# A nanobody interface with an actinomycete helix-turn-helix protein

The starting design was a 115-residue nanobody (VHH) modelled with all three of its CDR loops against an HTH cro/C1-type domain-containing protein from Actinomycetes.

Target sequence: MSPVRRGDSLPIYNRIGVLRAERGMSRAQLAGLIDVNPQTVGALERGDHYPSLDLAFRISWVFELPVEAIFSRTEFGPLSTELYRTGRPPSTTGSGESSHA

Starting nanobody sequence: EVQLVESGGGLVQTGDSLRLSCAASGSSRPFVAEAWFRQAPGKQRELVARVNVFDIIKYADFAKVRFTISRDTAKQTVYLQMSSLRPEDTAVYYCAVNQLMREYWGQGTQVTVSS

This is the structural model for those sequences.
């Protein structure tokens, strides 16, 4: 396949909203951590705005997840979920842990 | 630019407690992570404790029982409560924070524990 301009590419899917909500974080809180305004976080979550590579890394550092666990050129489906589950998830303990994804 | 100032160090005796403080200034932006490190003479700097923005805490093995990291977000201050101090805890203690993928470090505060 020949190289093409990025404008013809598939959309970039993301899990920002899911990851943020699971951790009880508001859009304003995330915005402050990554140096954007909250409207930008909303636009990123909806796919209305694609992050620069630098911004994607800033988001990656906040969640302590690799970029490809947060952003994907394909939808996050069951196969993508199984790729991140290599080695099977550990049992969740209900005690003592306040902020596990 | 973020500036960090540690305080609370000093000379104490074995078995004493100390509370270290680290006050941040120069930015109101929250930190992704905050940590305490220490460096004894002739040794490499080592993690003591770290807390991230989701309140997930990691302690070094030597610190798990005797030290507690905490923070006051309104004051932009992180603390290290040290109890049951031992001579091997003698070191310069540094605080560090992560903001926008940059690490900022304080000047350090000396803790000396006599026998």
């Amino acid at each position: 396949m020949s190289p093409v301009r990025r404008g013809d590419s598939l959309p970039i899917y993301n899990r920002i909203g899911v990851l943020r909500a699971e951790r009880g974080m508001s859009r304003a809180q995330l915005a402050g951590l990554i140096d954007v305004n909250p409207q930008t976080v909303g636009a990123l979550e909806r796919g209305d705005h694609y992050p620069s590579l630098d911004l994607a890394f800033r988001i990656s550092w906040v969640f302590e997840l690799p970029v490809e666990a947060i952003f994907s050129r394909t939808e996050f489906g069951p196969l993508s979920t199984e790729l991140y589950r290599t080695g099977r998830p550990p049992s969740t303990t209900g005690s003592g842990e306040s902020s596990h994804a | 630019e973020v500036q960090l100032v540690e305080s609370g160090g000093g000379l104490v005796q074995t078995g004493d407690s100390l509370r270290l403080s680290c006050a941040a200034s120069g930015s109101s932006r929250p930190f992704v992570a905050e940590a305490w490190f220490r460096q004894a003479p002739g040794k490499q700097r080592e993690l003591v404790a770290r807390v991230n923005v989701f309140d997930i805490i990691k302690y070094a093995d030597f610190a798990k029982v005797r030290f507690t990291i905490s923070r006051d977000t309104a004051k932009q201050t992180v603390y290290l409560q040290m109890s049951s101090l031992r001579p091997e805890d003698t070191a310069v203690y540094y605080c560090a924070v992560n903001q926008l993928m940059r690490e900022y470090w304080g000047q350090g505060t000396q803790v000396t524990v006599s026998s």

Residues are numbered sequentially along each chain, without an antibody numbering scheme. All structures and effects on binding were computed, and none was measured.

In CDR1, R29 formed a salt bridge with target D35 and a hydrogen bond to the backbone of target G32, while P30 lay against target G32 and L33, and V32 against target V62. In CDR2, R50 and N52 engaged target E64 through a salt bridge and a hydrogen bond, respectively. Binder V53 met target M25 and L33, and binder F54 rested among target R23, M25, V62 and F63. In CDR3, N98 touched target W61, L100 covered target I34 and D35, and M101 reached target F57, R58 and W61.

Each round edited the nanobody and compared the variant with the baseline, the best design up to that point.

## The polar contacts and their surroundings

Round 1 tested P30L, and predicted affinity for the target fell relative to the baseline. The proline had sat against target G32 and L33, whereas the leucine variant could not be placed with confidence. Leucine is also hydrophobic, so the loss may reflect its greater reach, or the removal of a ring that restrained the CDR1 backbone.

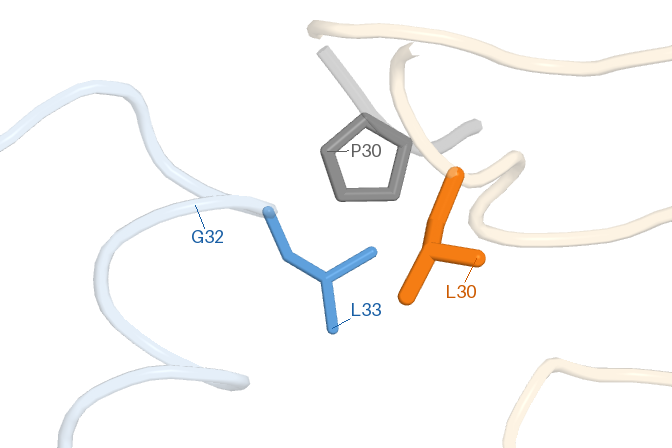
P30L is shown near target G32 and L33, with the old side chain in gray, the new one in orange and target residues in blue. These views use one predicted model apiece and draw its polar contacts as dashes; the description keeps to bonds found in a majority of the models.

In round 2, R50Y reduced predicted binding. The salt bridge from the arginine to target E64 gave way to a hydrogen bond from the tyrosine. The partner was therefore retained, but a neutral hydroxyl seems to have complemented the carboxylate less well than a positive charge did.

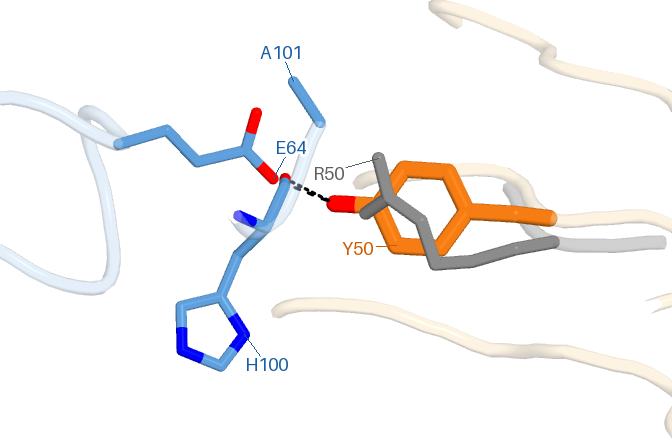
R50Y is shown with target E64, H100 and A101.

For the binder carrying R29E in round 3, the modelled association was strongly disfavored relative to the baseline. Arginine had engaged both target D35 and the backbone of target G32, and without it no reliable pose emerged. Glutamate cannot donate that hydrogen bond and would bring a negative charge toward the aspartate, which plausibly accounts for the loss.

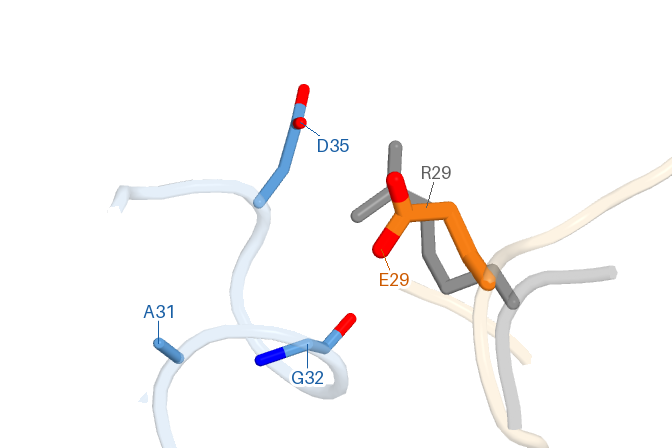
R29E, laid onto the earlier design's pose, is shown with target A31, G32 and D35.

## The hydrophobic face around target W61 and V62

Carrying M101G in round 4, the binder was predicted to attach about as firmly as the baseline. Methionine had contacted target F57, R58 and W61, while glycine only grazed W61. The long side chain apparently contributed little net benefit despite those contacts. The starting design remained the baseline.

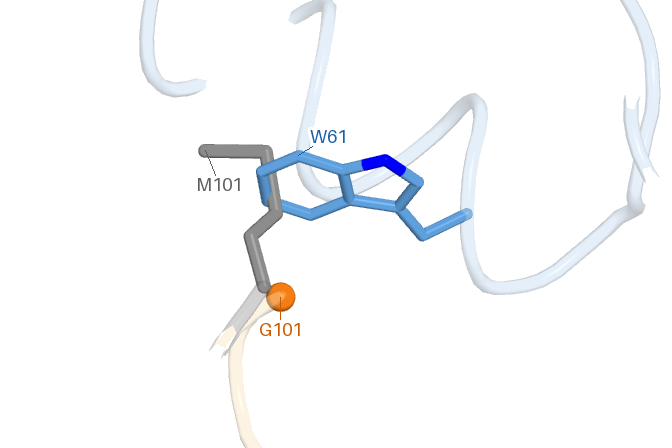
M101G is shown with target W61, with the old binder laid onto the new pose.

Round 5 modelled F54I+N98G, which appeared to impair binding severely. Phenylalanine had spanned target R23, M25, V62 and F63, and asparagine had touched target W61, but the variant had no dependable placement. Both edits removed side-chain surface from the interface, and their separate effects could not be distinguished.

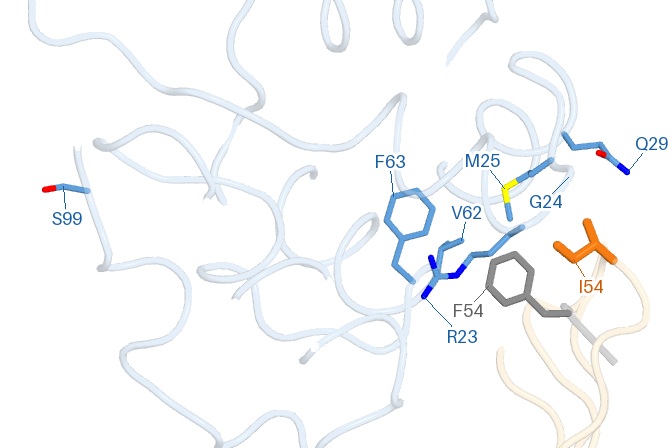
F54I is shown with target residues including R23, M25, V62 and F63.

The result for L100Q in round 6 was a large predicted setback. Leucine had lain across target I34 and D35, and the glutamine variant gave no trustworthy pose. Glutamine is of broadly similar size but ends in a polar amide, suggesting that this site favored a nonpolar side chain.

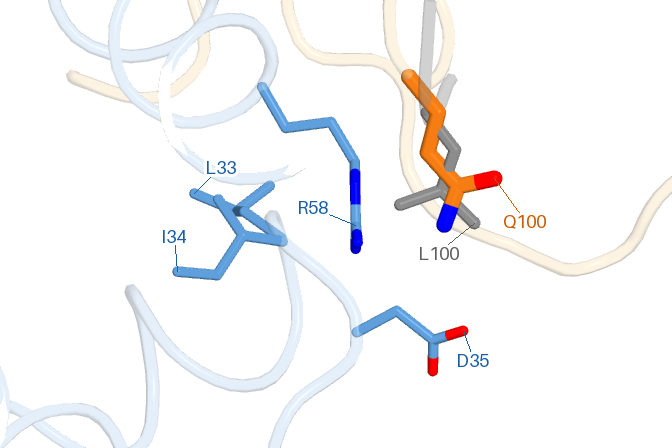
L100Q is shown with target L33, I34, D35 and R58.

With L100Y in round 7, predicted affinity dropped far below that of the baseline. Again, no confident arrangement replaced the leucine's contacts with target I34 and D35. Tyrosine offers ample nonpolar surface, but it is larger, flatter and tipped with a hydroxyl. Together, the two substitutions pointed to a preference for a compact aliphatic group.

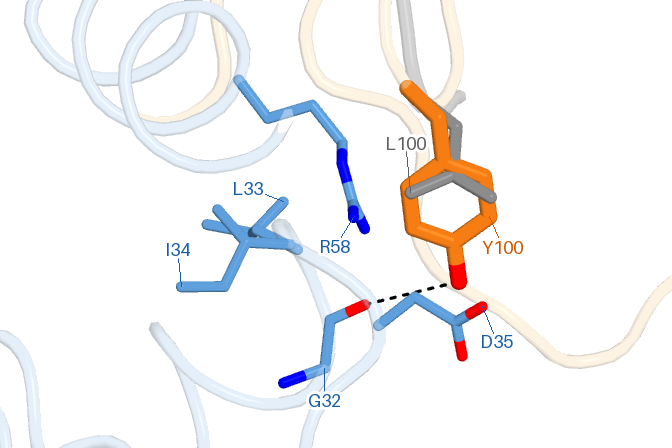
L100Y is shown with target G32, L33, I34, D35 and R58.

In round 8, N98V+M101R sharply reduced computed binding. Both original residues had touched target W61, with methionine also reaching target F57 and R58, and the variant's position was left uncertain. An arginine could have been repelled by target R58, or a branched valine could have disturbed CDR3, but the pair did not separate these possibilities.

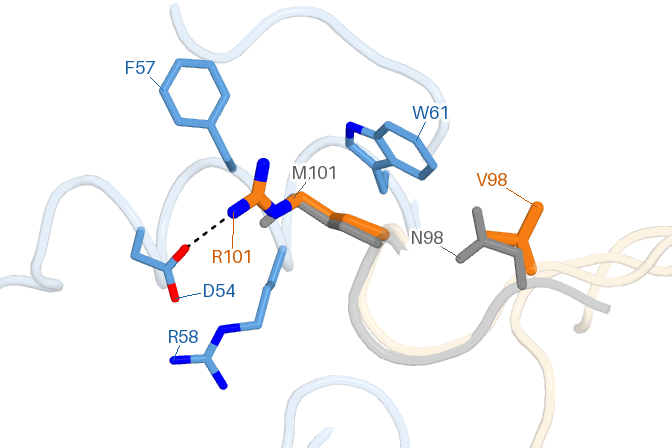
N98V+M101R is shown with target D54, F57, R58 and W61.

For V53E+M101H in round 9, the predicted association was much less favorable than that of the baseline, and no credible pose was found. The edits put a carboxylate where valine had met target M25 and L33, and a polar ring where methionine had met target F57, R58 and W61. Burying a charge beside hydrophobic residues is usually costly, although either edit could have been responsible.

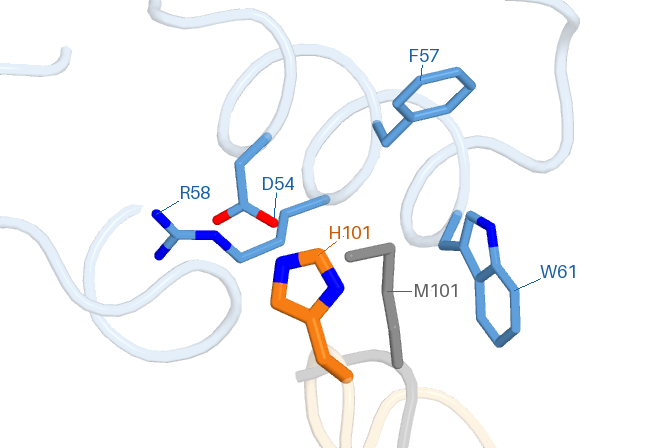
M101H, laid onto the earlier design's pose, is shown with target D54, F57, R58 and W61.

Carrying V32L in round 10, the binder was expected to attach far less firmly. Valine had rested against target V62, whereas the leucine variant could not be positioned reliably. Since the edit preserved hydrophobicity and added only one carbon, the likely difficulty was shape, with little room for a longer, differently branched side chain.

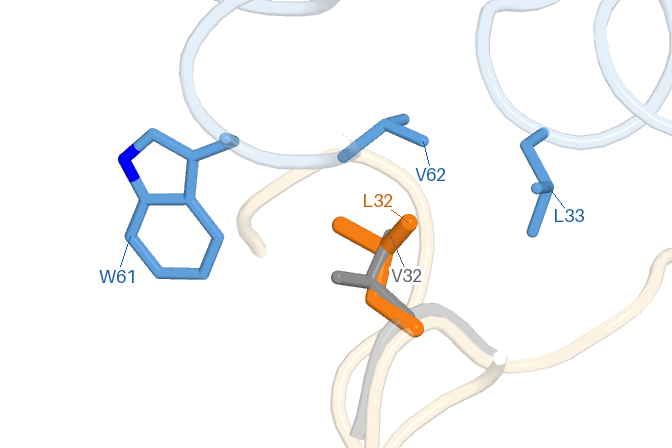
V32L is shown with target L33, W61 and V62.

## CDR3 beside target R58 and W61

Round 11 modelled I56T+M101A, which appeared to enhance binding. Binder position 56 made no persistent target contact as either isoleucine or threonine. The alanine kept contact with target R58 and W61, while binder V32 gained a contact with target W61 and binder L100 gained one with target R58. A smaller residue at 101 may have let its neighbors settle closer, though neither edit was tested alone. Both were carried forward in the new baseline.

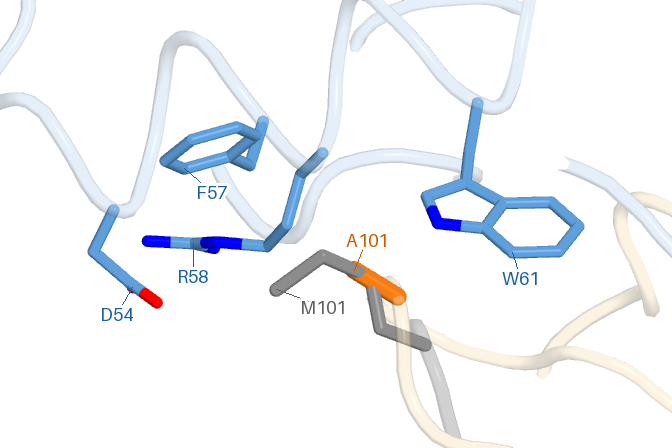
M101A is shown with target D54, F57, R58 and W61.

Round 12 introduced A101I, and the predicted result was a major setback. The alanine had fitted against target R58 and W61, but isoleucine yielded no reliable pose. Size alone was an incomplete explanation, because methionine had been accommodated here. Isoleucine branches next to the backbone, where bulk may have been harder to fit.

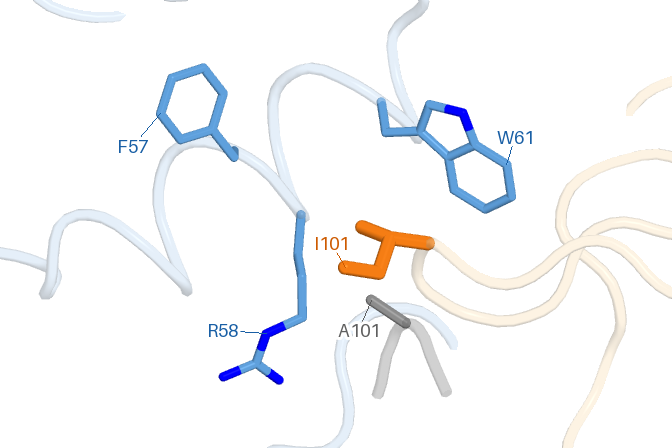
A101I is shown with target F57, R58 and W61.

For the E103R variant in round 13, predicted affinity rose far above that of the baseline. Glutamate had only brushed target W61 and A101; arginine brushed the same residues and target H100, while binder V32 lost its contact with target W61. These marginal changes did not explain the gain, although the charge reversal may have altered longer-range electrostatics or the conformation of CDR3. E103R joined I56T+M101A in the baseline.

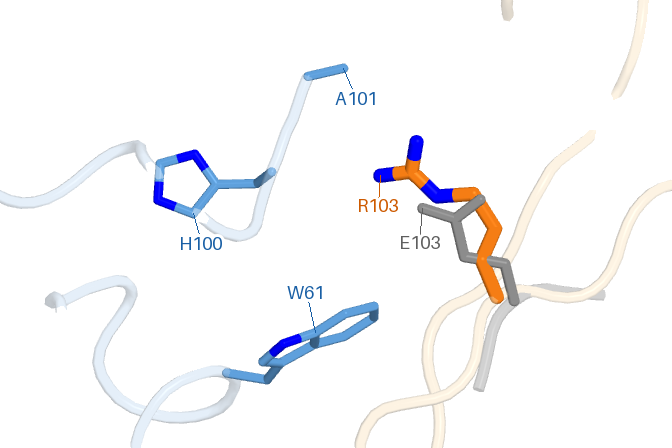
E103R is shown with target W61, H100 and A101.

## The patch at target R23 and M25, and neighboring contacts

In round 14, P30Y+F54D greatly weakened predicted binding. In the baseline, proline touched target L33 and phenylalanine covered target R23, M25, V62 and F63; the variant had no well-defined placement. Aspartate might in principle pair with target R23, but it offers little to the hydrophobic residues alongside. The loss of the proline was an equally possible contributor.

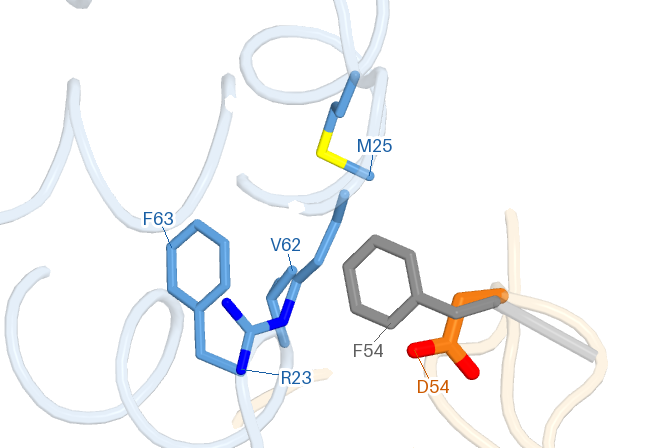
F54D, laid onto the earlier design's pose, is shown with target R23, M25, V62 and F63.

For the binder carrying F54Q in round 15, the modelled association was disfavored relative to the baseline. Glutamine retained contact with target R23 but lost target M25, V62 and F63. As a single edit, it supported the inference that the aromatic ring was valuable for covering the hydrophobic part of this patch.

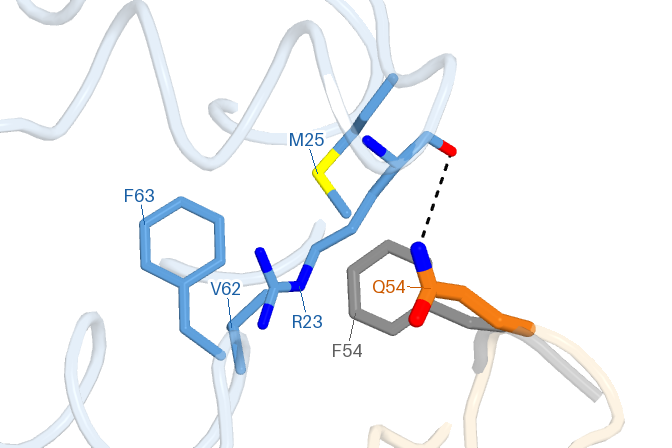
F54Q is shown with target R23, M25, V62 and F63.

Carrying R29T+F54I in round 16, the binder was predicted to attach much less firmly. Threonine scarcely reached target G32, and both the backbone hydrogen bond and the salt bridge to target D35 disappeared. Isoleucine kept target R23 and M25 but no longer met V62 or F63. Each replacement seemed too short to do its predecessor's work, though their shares of the loss were unresolved.

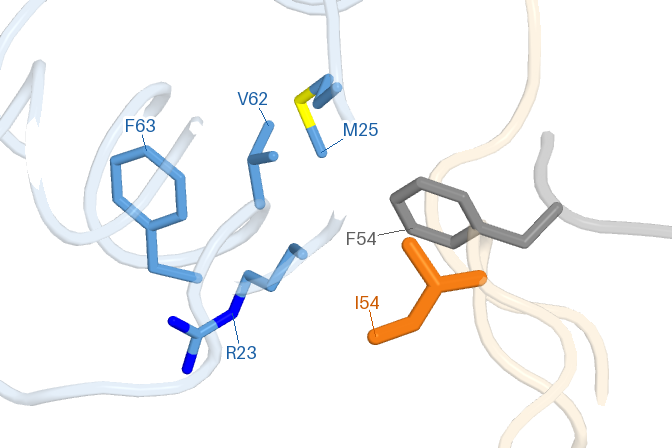
F54I is shown with target R23, M25, V62 and F63.

Round 17 modelled A101V, which appeared to impair binding. In the current baseline the alanine touched target F57, R58 and W61, and valine touched the same residues, so the contacts alone did not explain the decline. The result was consistent with that for isoleucine, suggesting that branching close to the backbone was unfavorable here.

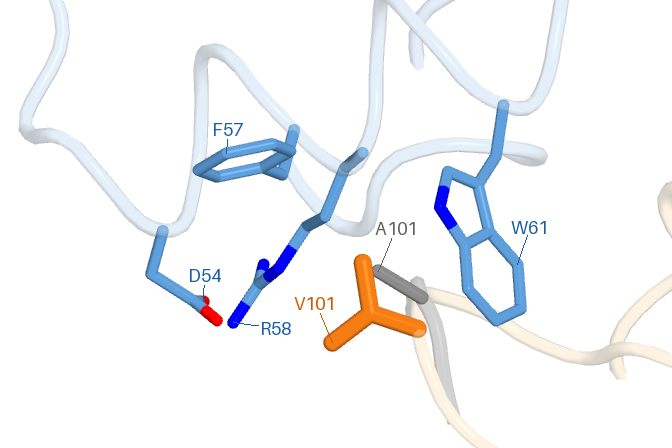
A101V is shown with target D54, F57, R58 and W61.

## The resulting design and the preferences of the target

The best design overall carried I56T+M101A+E103R. It had a confidently modelled interface and was predicted to bind far better than the starting design.

Final nanobody sequence: EVQLVESGGGLVQTGDSLRLSCAASGSSRPFVAEAWFRQAPGKQRELVARVNVFDTIKYADFAKVRFTISRDTAKQTVYLQMSSLRPEDTAVYYCAVNQLARRYWGQGTQVTVSS

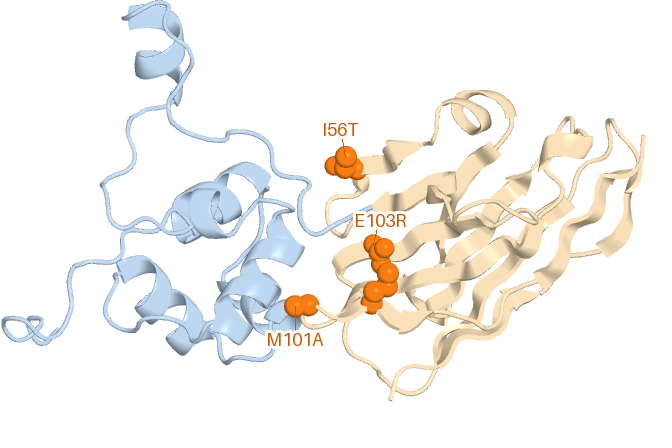
The whole final complex is shown with the target in pale blue, the binder in pale orange and the side chains that differ from the start as orange spheres.

The predictions favored a hydrophobic contact surface supported by two positive charges: binder R29 at target D35 and the G32 backbone, and binder R50 at target E64, which also accepted a hydrogen bond from binder N52. Among the hydrophobic positions, they favored an aromatic ring at binder 54 over target R23, M25, V62 and F63, leucine at 100 against target I34, D35 and R58, valine at 32 against target V62, and proline at 30 beside target L33. Binder V53 and N98 stayed in contact with target L33 and W61, respectively, but were never edited alone.

At binder 101, facing target F57, R58 and W61, the predictions favored a small, unbranched residue, with the caveat that alanine arrived together with I56T. Arginine was strongly preferred to glutamate at binder 103 despite minimal contact. The changes to avoid, according to the predictions, were loss of the positive charge at 29 or 50, loss of the ring at 54, polar or bulky replacements at 100, leucine at 30 or 32, and valine or isoleucine at 101.